The target is an AA1-like domain-containing protein from Aspergillaceae.

Target sequence: MRPSFFAVALSFAGACFAAPATESQKWPYSIGDLSLKHLIESDTFDLVWTVTSRGPTGDDLGSTTCHTAWNNGSTPNGPKNPEACFDTAYKYWFPTGASDLESFEIVIEGPEGSATTTIEAGPKYQCGPYTGTIGNIDKECKTTNGGEFYLHQ

Starting minibinder sequence: MSESSPFINEYFYRRLSELFEIVHEIFERNRENTPELNRIIRRLQKAHNEDDFSEEFFEKIEELLAEIMQ

Backbone model:
């Protein structure tokens, strides 16, 4: 027989608003393994990245992959059209679009709330001409040097 | 100067996008993140990031997804 202690342990727990926005949980997610390519024939951008939930010490609490594609001249989903990552508890949008591939904002809305970062060129993320031997791609942007972008609330 | 057809790369990326949509549909239907599905997603992401595609790769992924959908 297992005594279950779930009878009621919620005297004050039921009034638990988002008070967990504690000062120690300022960076609930990180983005890494991000890769963007421009496909010449269709004139589209194709973007893939990983979102990782982070604990107070930066521990990996779980992750999901997100993918989106858009035609050149249009924008990926904006603030009124959040899209789901593969784990649908995570949603994303691009507050200012992504017309500047070297500096764009991503918002993640997930289990730990909403947070944002700017993906920008530098030591952790670089854009350049595609230098591989396979045709139909002329530009590639990707995280480098194990780069991660931590999202802030 | 072996020219891969640019349409071959476009074809592979279209197939990759279709597989991402299938994975998304499976997640929406099951509402659950399984280790098996996550492994497939990481393979798709790795293929995208490294341009490591082949018909054999896509056939393998499709086979794995079909098993999950059973």
């Amino acid at each position: 027989m297992r005594p279950s202690f779930f009878a009621v342990a919620l005297s004050f727990a039921g009034a638990c608003f988002a008070a967990p926005a504690t000062e120690s949980q300022k960076w609930p997610y990180s983005i890494g393994d991000l890769s963007l390519k421009h496909l010449i024939e269709s004139d589209t951008f194709d973007l893939v990245w990983t979102v990782t939930s982070r604990g107070p010490t930066g521990d990996d609490l779980g992750s999901t992959t997100c993918h989106t594609a858009w035609n050149n001249g249009s924008t990926p989903n904006g603030p009124k059209n959040p899209e789901a990552c593969f784990d649908t508890a995570y949603k994303y949008w691009f507050p200012t679009g992504a017309s500047d591939l070297e500096s764009f904002e991503i918002v993640i809305e997930g289990p730990e709330g909403s947070a944002t970062t700017t993906i920008e060129a530098g030591p952790k993320y670089q854009c350049g001409p595609y230098t591989g031997t396979i045709g139909n791609i002329d530009k590639e942007c990707k995280t480098t040097n194990g780069g991660e972008f931590y999202l802030h609330q | 100067m072996s020219e891969s057809s640019p349409f071959i790369n476009e074809y592979f990326y279209r197939r990759l996008s279709e597989l991402f949509e299938i994975v998304h549909e499976i997640f929406e239907r099951n509402r659950e993140n399984t280790p098996e599905l996550n492994r497939i997603i990481r393979r798709l992401q790795k293929a995208h990031n490294e341009d490591d595609f082949s018909e054999e790769f896509f056939e393998k992924i499709e086979e794995l997804l079909a098993e999950i959908m059973q």

All structures and effects described here are model predictions, and none has been checked by experiment.

The first variant makes the substitution Met69Glu in helix 3 of the binder. The starting design cannot be placed reliably on the target, so Met69 has no known partner. The substitution is predicted to be neutral. Placement stays uncertain, and the starting design remains the parent sequence.

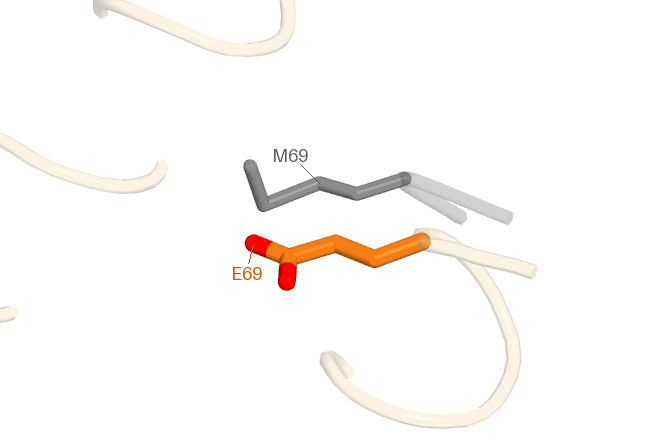
Met69Glu, with no target residue near enough to draw; close-ups show the old side chain in gray, the new one in orange and target residues in blue. Each close-up shows one of several predicted models, with close polar atoms joined by dashes; only those that persist from model to model count as bonds in the text.

Glu10Lys, in the loop before helix 1, comes with Val23Ala and His24Gln in that helix. None of the old residues has a defined contact. Computed binding goes up, and this variant becomes the parent sequence. The binder now settles on the target: Lys10 grazes the target's Glu41, Gly135 and Asn136, while Ala23 brushes its Phe86 and Gln24 rests against that ring. Reversing the charge near Glu41 may help, but the three substitutions cannot be credited separately.

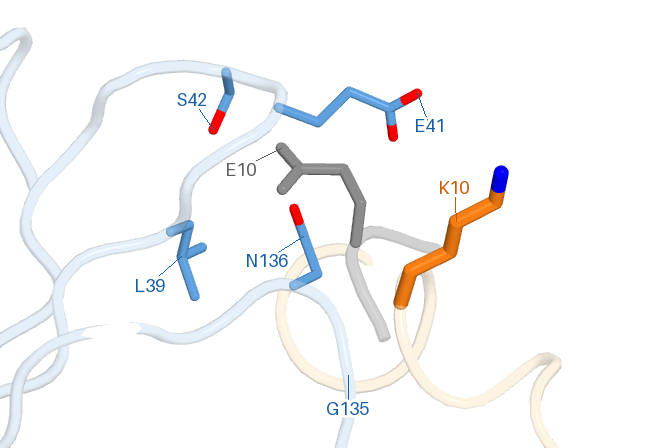
Glu10Lys with target Leu39, Glu41, Ser42, Gly135 and Asn136.

Next come Lys10Arg, Glu28Phe and Arg42Gln. Lys10 has the light contacts just described, Glu28 in helix 1 skims target Thr88, and Arg42 in helix 2 hydrogen-bonds to target Ser63. The predicted effect is negative, and the parent sequence stays. The binder loses its defined position, leaving no contacts to show which substitution is responsible.

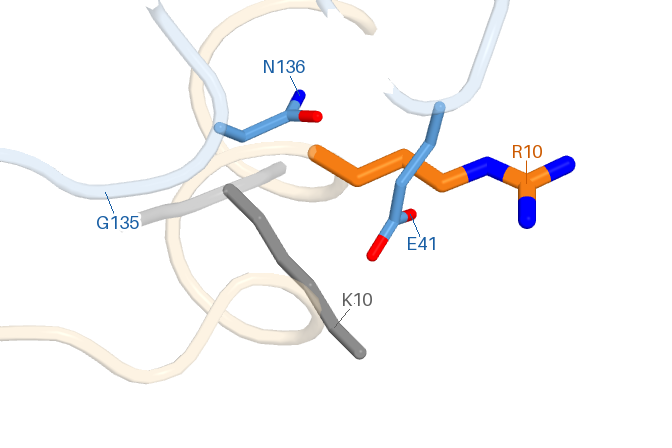
Lys10Arg with target Glu41, Gly135 and Asn136.

Ser17Thr, Phe20Asn and Asn49Lys alter helices 1 and 2. Ser17 hydrogen-bonds to target Asp46, Phe20 lies against target His67 and Phe86, and Asn49 bonds to the backbone of target Asp33 while touching Ser35. This combination is computed to be unfavorable and is dropped. Placement again becomes uncertain. Losing an aromatic contact or disturbing either hydrogen bond could account for it.

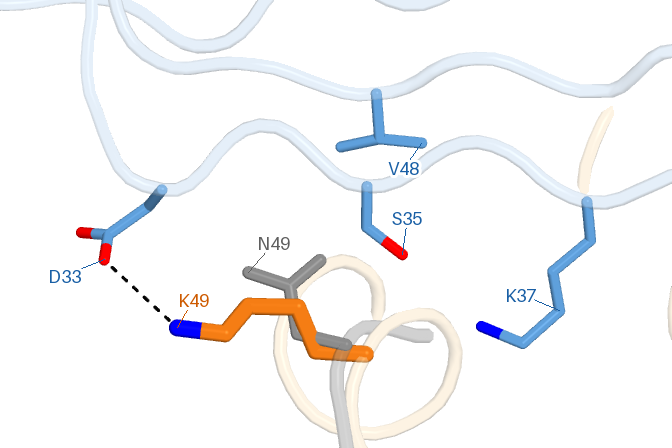
Asn49Lys with target Asp33, Ser35, Lys37 and Val48.

Tyr13Val shrinks a helix 1 residue that hydrogen-bonds to target Lys37 and presses against Lys37, Leu39 and Ile137. The modelled interface improves greatly, making this the parent sequence. Val13 keeps all three packing partners and adds target Asp46. Elsewhere, binder Asn9 gains a hydrogen bond to the backbone of target Thr133, Lys10 meets target Gly135, and Leu37 replaces Phe20 and Gln24 against target Phe86. A compact nonpolar side chain probably lets the helix seat better, outweighing tyrosine's hydrogen bond.

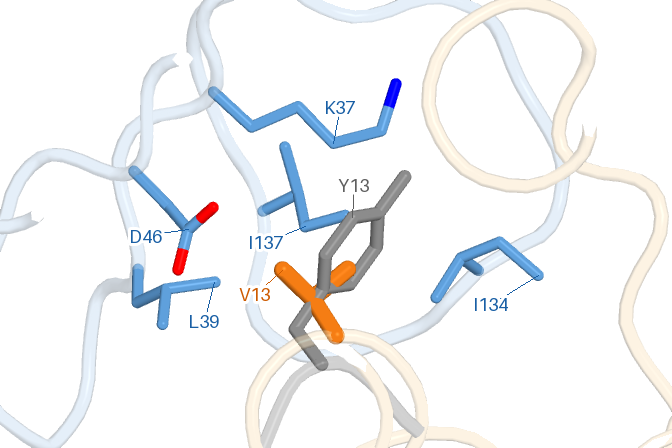
Tyr13Val with target Lys37, Leu39, Asp46, Ile134 and Ile137.

Tyr11Asn replaces a helix 1 ring that only skims target Glu41. It is predicted to be tolerated, without displacing the parent sequence. Asn11 has no lasting partner, and binder Asn9 and Gln24 lose their hydrogen bonds to the target backbone, apparently at little cost.

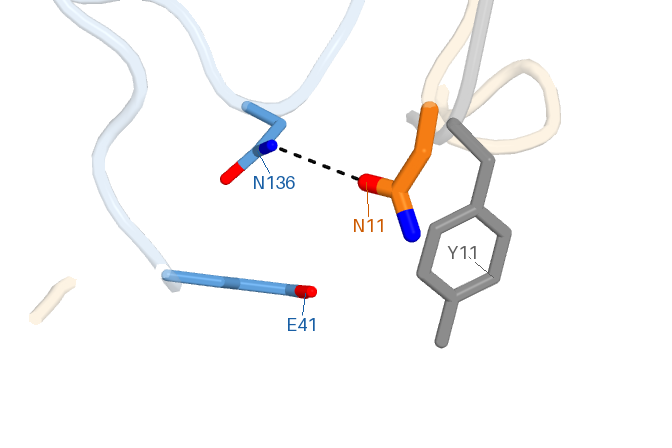
Tyr11Asn with target Glu41 and Asn136.

Arg42Tyr is paired with Asp51Glu, in the loop after helix 2. Arg42 bonds to target Ser63. Asp51 forms a salt bridge with target Lys37, hydrogen-bonds to Tyr130 and contacts Tyr130 and Ile134, close to the like-charged Glu140. Computed binding goes down sharply, so neither is kept. Tyr42 finds no steady partner, whereas Glu51 retains the aspartate's interactions. Binder Asn9 loses its bonds to the target backbone, and the residues against target Phe86 change. The missing Ser63 bond or a shift forced by the longer acid might be responsible.

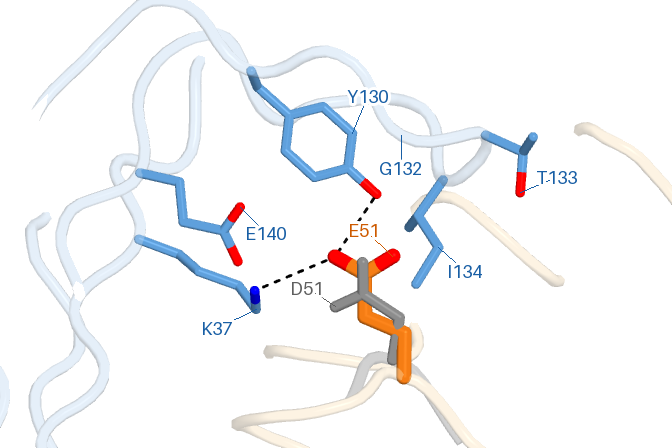
Asp51Glu with target Lys37, Tyr130, Ile134 and Glu140.

Tyr11Val, Phe12Asp and Glu28His all fall in helix 1. Tyr11 and Glu28 lightly touch target Glu41 and Thr88, respectively, and Phe12 leans on target Ile134. Computed binding hardly moves, and the parent sequence stands. Val11 grazes Ile134, Asp12 sits near the like-charged Glu41, and His28 contacts Thr88 and bonds to the backbone of target Cys85. These gains at position 28 may offset the losses around binder residues 9 to 12.

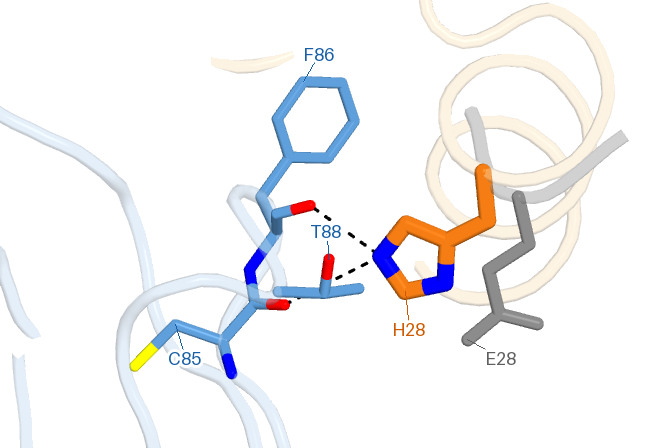
Glu28His with target Cys85, Phe86 and Thr88.

Phe27Val removes a helix 1 ring that rests on target Phe86, while Glu32Lys changes a loop residue with no regular target contact. The pair is predicted to be strongly advantageous and becomes the parent sequence. Val27 only brushes target Phe86 and Thr88, and Lys32 has no steady partner. Binder Phe20 returns to Phe86 as Leu37 leaves it, while Val13 loses target Asp46 and Gln24 loses its backbone bond to target Ala84. Less bulk at position 27 may let Phe20 settle, although the charge reversal could also contribute.

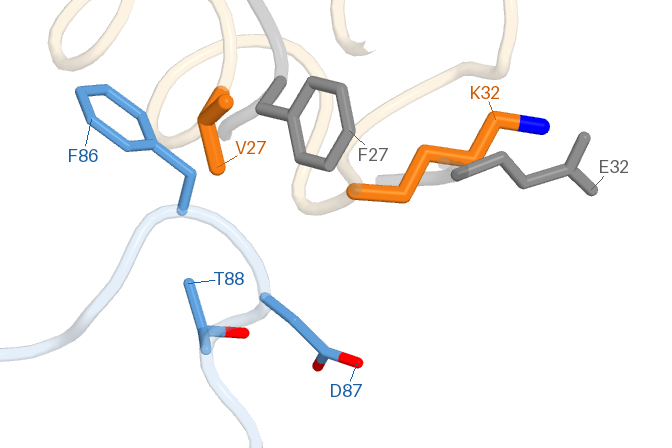
Phe27Val and Glu32Lys with target Phe86, Asp87 and Thr88.

Ile8Phe and Asn9Gln, in the opening loop, accompany Glu59Asp in helix 3. Only Asn9 engages the target, bonding to the backbone of Thr133 and Gly135 and contacting Ile134. The predicted effect is negligible, and none is adopted. Gln9 merely grazes those residues, while Phe8 and Asp59 stay out of the interface. The Asn9 bonds therefore seem dispensable.

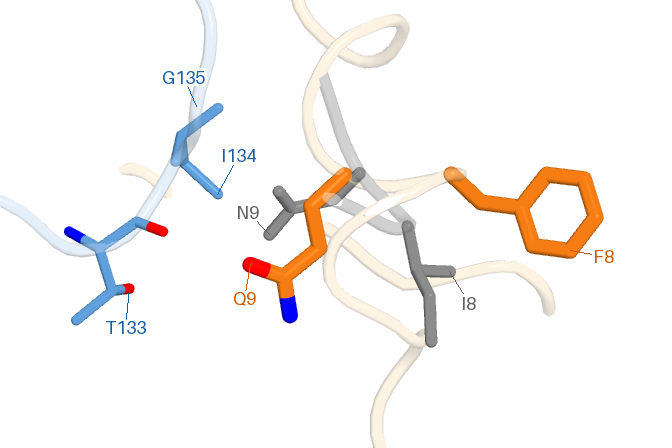
Asn9Gln and Ile8Phe with target Thr133, Ile134 and Gly135.

Ile41Glu changes a helix 2 side chain nestled against target Thr65 and Phe86. The modelled interface deteriorates severely, and isoleucine is retained. Glu41 of the binder still reaches Phe86 but loses Thr65. New contacts of binder Val13 with target Asp46 and Ser17 with target His67 do not compensate. The likely cost is stripping water from a carboxylate at a largely nonpolar site with no positive partner.

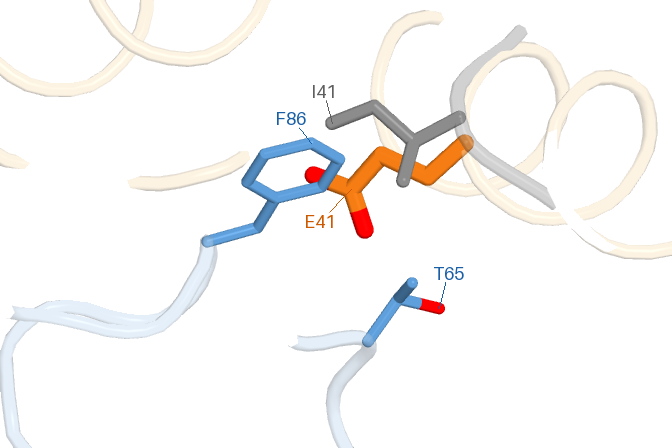
Ile41Glu with target Thr65 and Phe86.

Ser4Thr in the opening loop, Tyr11Asn and Arg43Ile in helix 2 are combined. Of the old residues, only Tyr11 reaches the target, glancing off Glu41. The variant is computed to be neutral, leaving the parent sequence in place. None of the new side chains holds a contact, consistent with positions outside the binding surface.

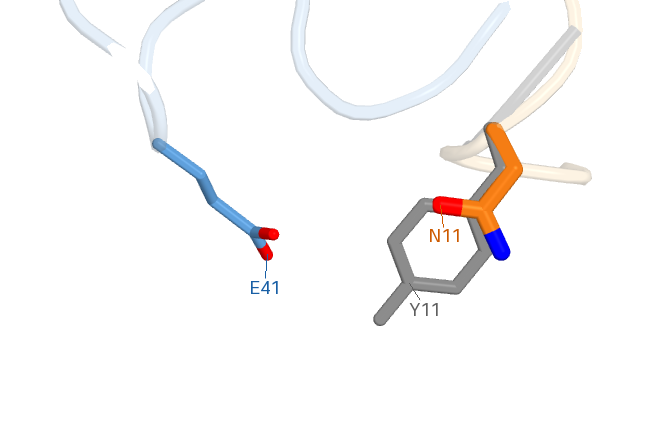
Tyr11Asn with target Glu41.

Arg14Ala and Glu21Val remove charges from helix 1, where Arg14 brushes target Leu39 and Glu21 has no steady partner. Both are predicted to be tolerated, but they are not carried forward. Ala14 still brushes Leu39 and Val21 stays free, suggesting that neither charge matters much.

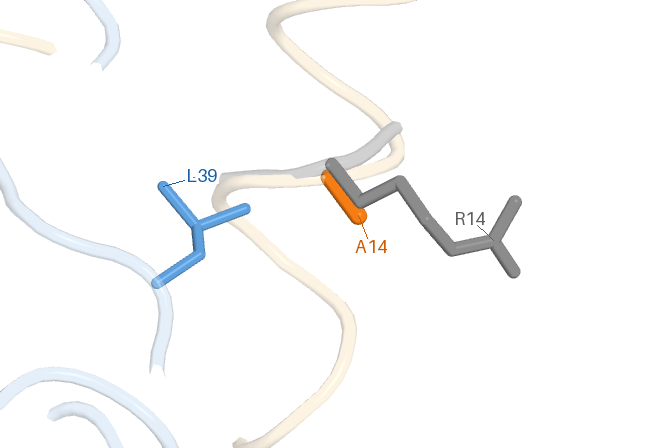
Arg14Ala with target Leu39.

Asn9Leu, Val13Asp and Ile41Val each alter a contact residue. Asn9 engages the target loop from Thr133 to Gly135, Val13 sits against target Lys37, Leu39 and Ile137, and Ile41 meets target Thr65 and Phe86. Computed binding goes down, and the variant is set aside. Val41 keeps both partners, but Leu9 disengages and Asp13 leaves its patch, just reaching target Asn136. The neighboring binder residues rearrange: Lys10 loses its salt bridge to target Glu41, Tyr11 bonds there instead, and Phe12 leaves target Ile134. A charge at the nonpolar position 13 is the likeliest cause, though it is not tested alone.

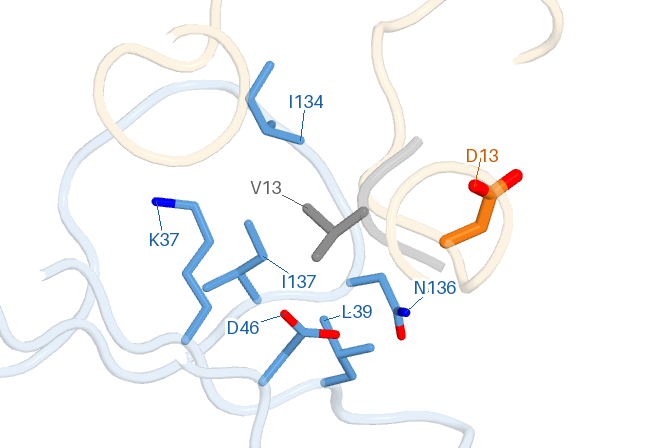
Val13Asp with target Lys37, Leu39, Asp46, Asn136 and Ile137.

Asn9Gln by itself lengthens the amide that bonds to the backbone of target Thr133 and Gly135. The modelled interface is about as good as before, and the parent sequence keeps Asn9. Gln9 only skims target Ile134 and Gly135, again suggesting that these hydrogen bonds add little.

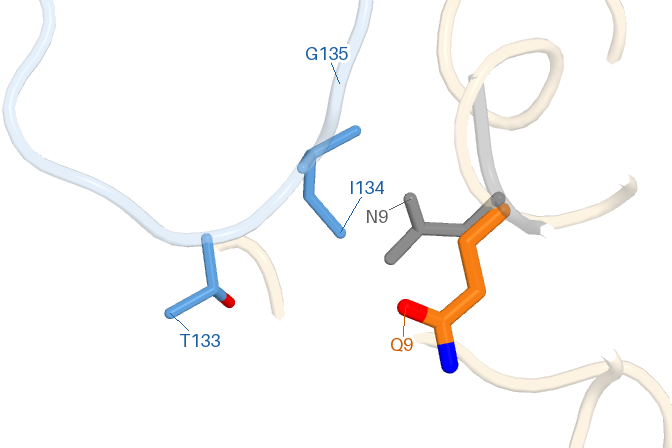
Asn9Gln with target Thr133, Ile134 and Gly135.

Ser4Thr alone adds a methyl group to a loop residue with no persistent target contact. Computed binding is essentially unchanged, and Ser4 stays. Thr4 is equally uninvolved, which probably explains the indifference.

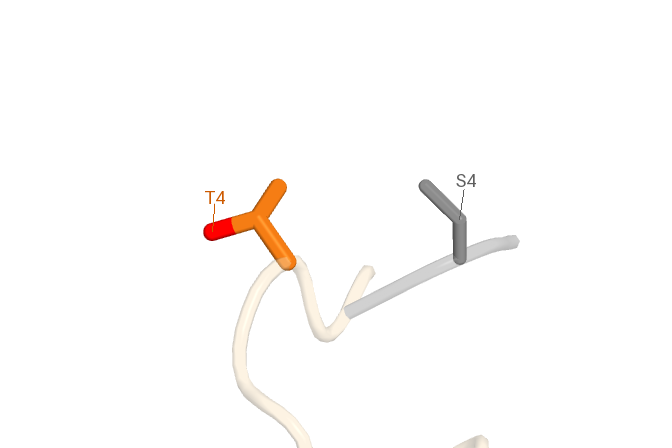
Ser4Thr, with the old binder overlaid on the new pose and no target residue near enough to draw.

Phe20Asp, His48Tyr and Phe53Gln are introduced together. Phe20 lies against target Val48, His67 and Phe86. His48, in helix 2, hydrogen-bonds to target Ser35, Lys37 and Asp46 and also contacts Leu36 and Val48. Phe53, in the following loop, rests on target Ile134. The variant is predicted to be severely damaging and is discarded. The binder no longer takes a reliable position. Plausibly, polar residues cannot replace the phenylalanines and tyrosine cannot fit the histidine's network, but their individual effects are unknown.

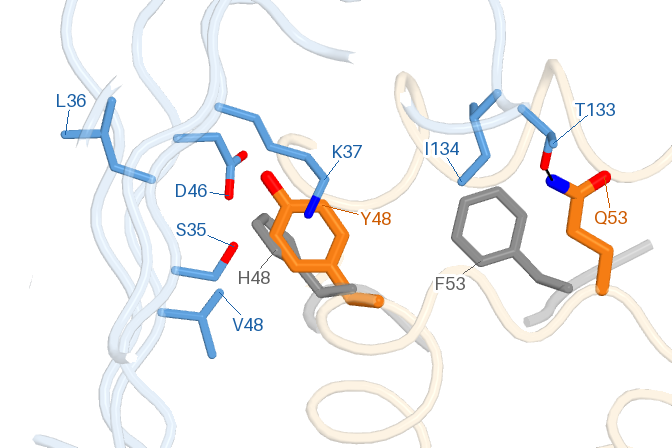
His48Tyr and Phe53Gln with target Ser35, Leu36, Lys37, Asp46, Val48, Thr133 and Ile134.

Phe12Met exchanges the helix 1 ring on target Ile134 for a flexible nonpolar chain. The predicted effect is neutral, and the parent sequence is retained. Met12 touches Ile134 only lightly, while binder Lys10 gains contact with target Asn136. As with Phe12Asp, the ring appears optional.

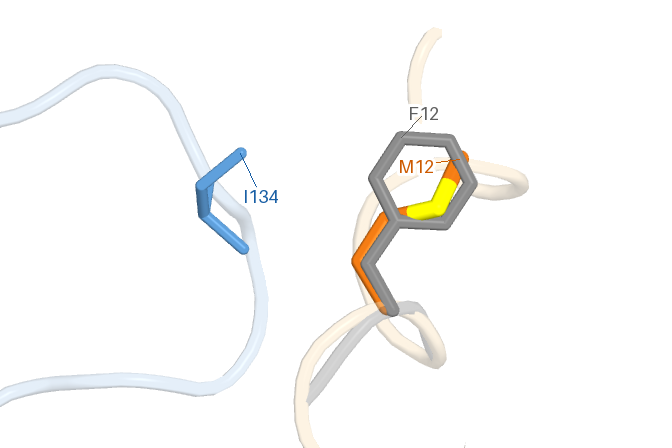
Phe12Met with target Ile134.

The best design overall carries Glu10Lys, Tyr13Val, Val23Ala, His24Gln, Phe27Val and Glu32Lys. Its predicted binding is far better than that of the starting design, and its interface is modelled with confidence.

Final sequence: MSESSPFINKYFVRRLSELFEIAQEIVERNRKNTPELNRIIRRLQKAHNEDDFSEEFFEKIEELLAEIMQ

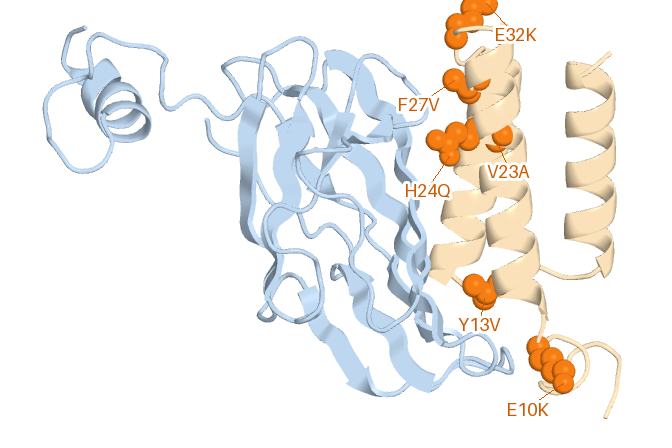
The final complex, with the target in pale blue, the binder in pale orange and side chains that differ from the start as orange spheres.

The predictions favor a binder that covers two largely nonpolar patches on this target. The patch at Lys37, Leu39 and Ile137 suits a compact hydrophobic residue such as Val13. The patch around Phe86, with Val48, Thr65 and His67, suits an aromatic Phe20 and an aliphatic Ile41, bordered by Gln24, Asn33 and a small residue at position 27. The single substitutions at positions 13 and 41 give the firmest evidence.

Polar residues complete the modelled interface, though their individual worth is less certain. Binder His48 bonds to target Ser35, Lys37 and Asp46, Ser17 to Asp46, Gln45 to Asp33, Thr50 and Thr65, and Asn49 to Asp33 and Lys142. Binder Lys10 and Asp51 pair with the opposite charges of target Glu41 and Lys37, while Phe53 covers target Ile134.

The predictions argue against a bulky ring at binder position 13 and an acid at 41, and more tentatively against an acid at 13, polar residues at 20, or replacing Arg42, His48 or Asp51. Positions 4, 8, 11, 12, 14, 21, 43 and 59 accept the substitutions tried, as does position 9 with glutamine, with little change in computed binding.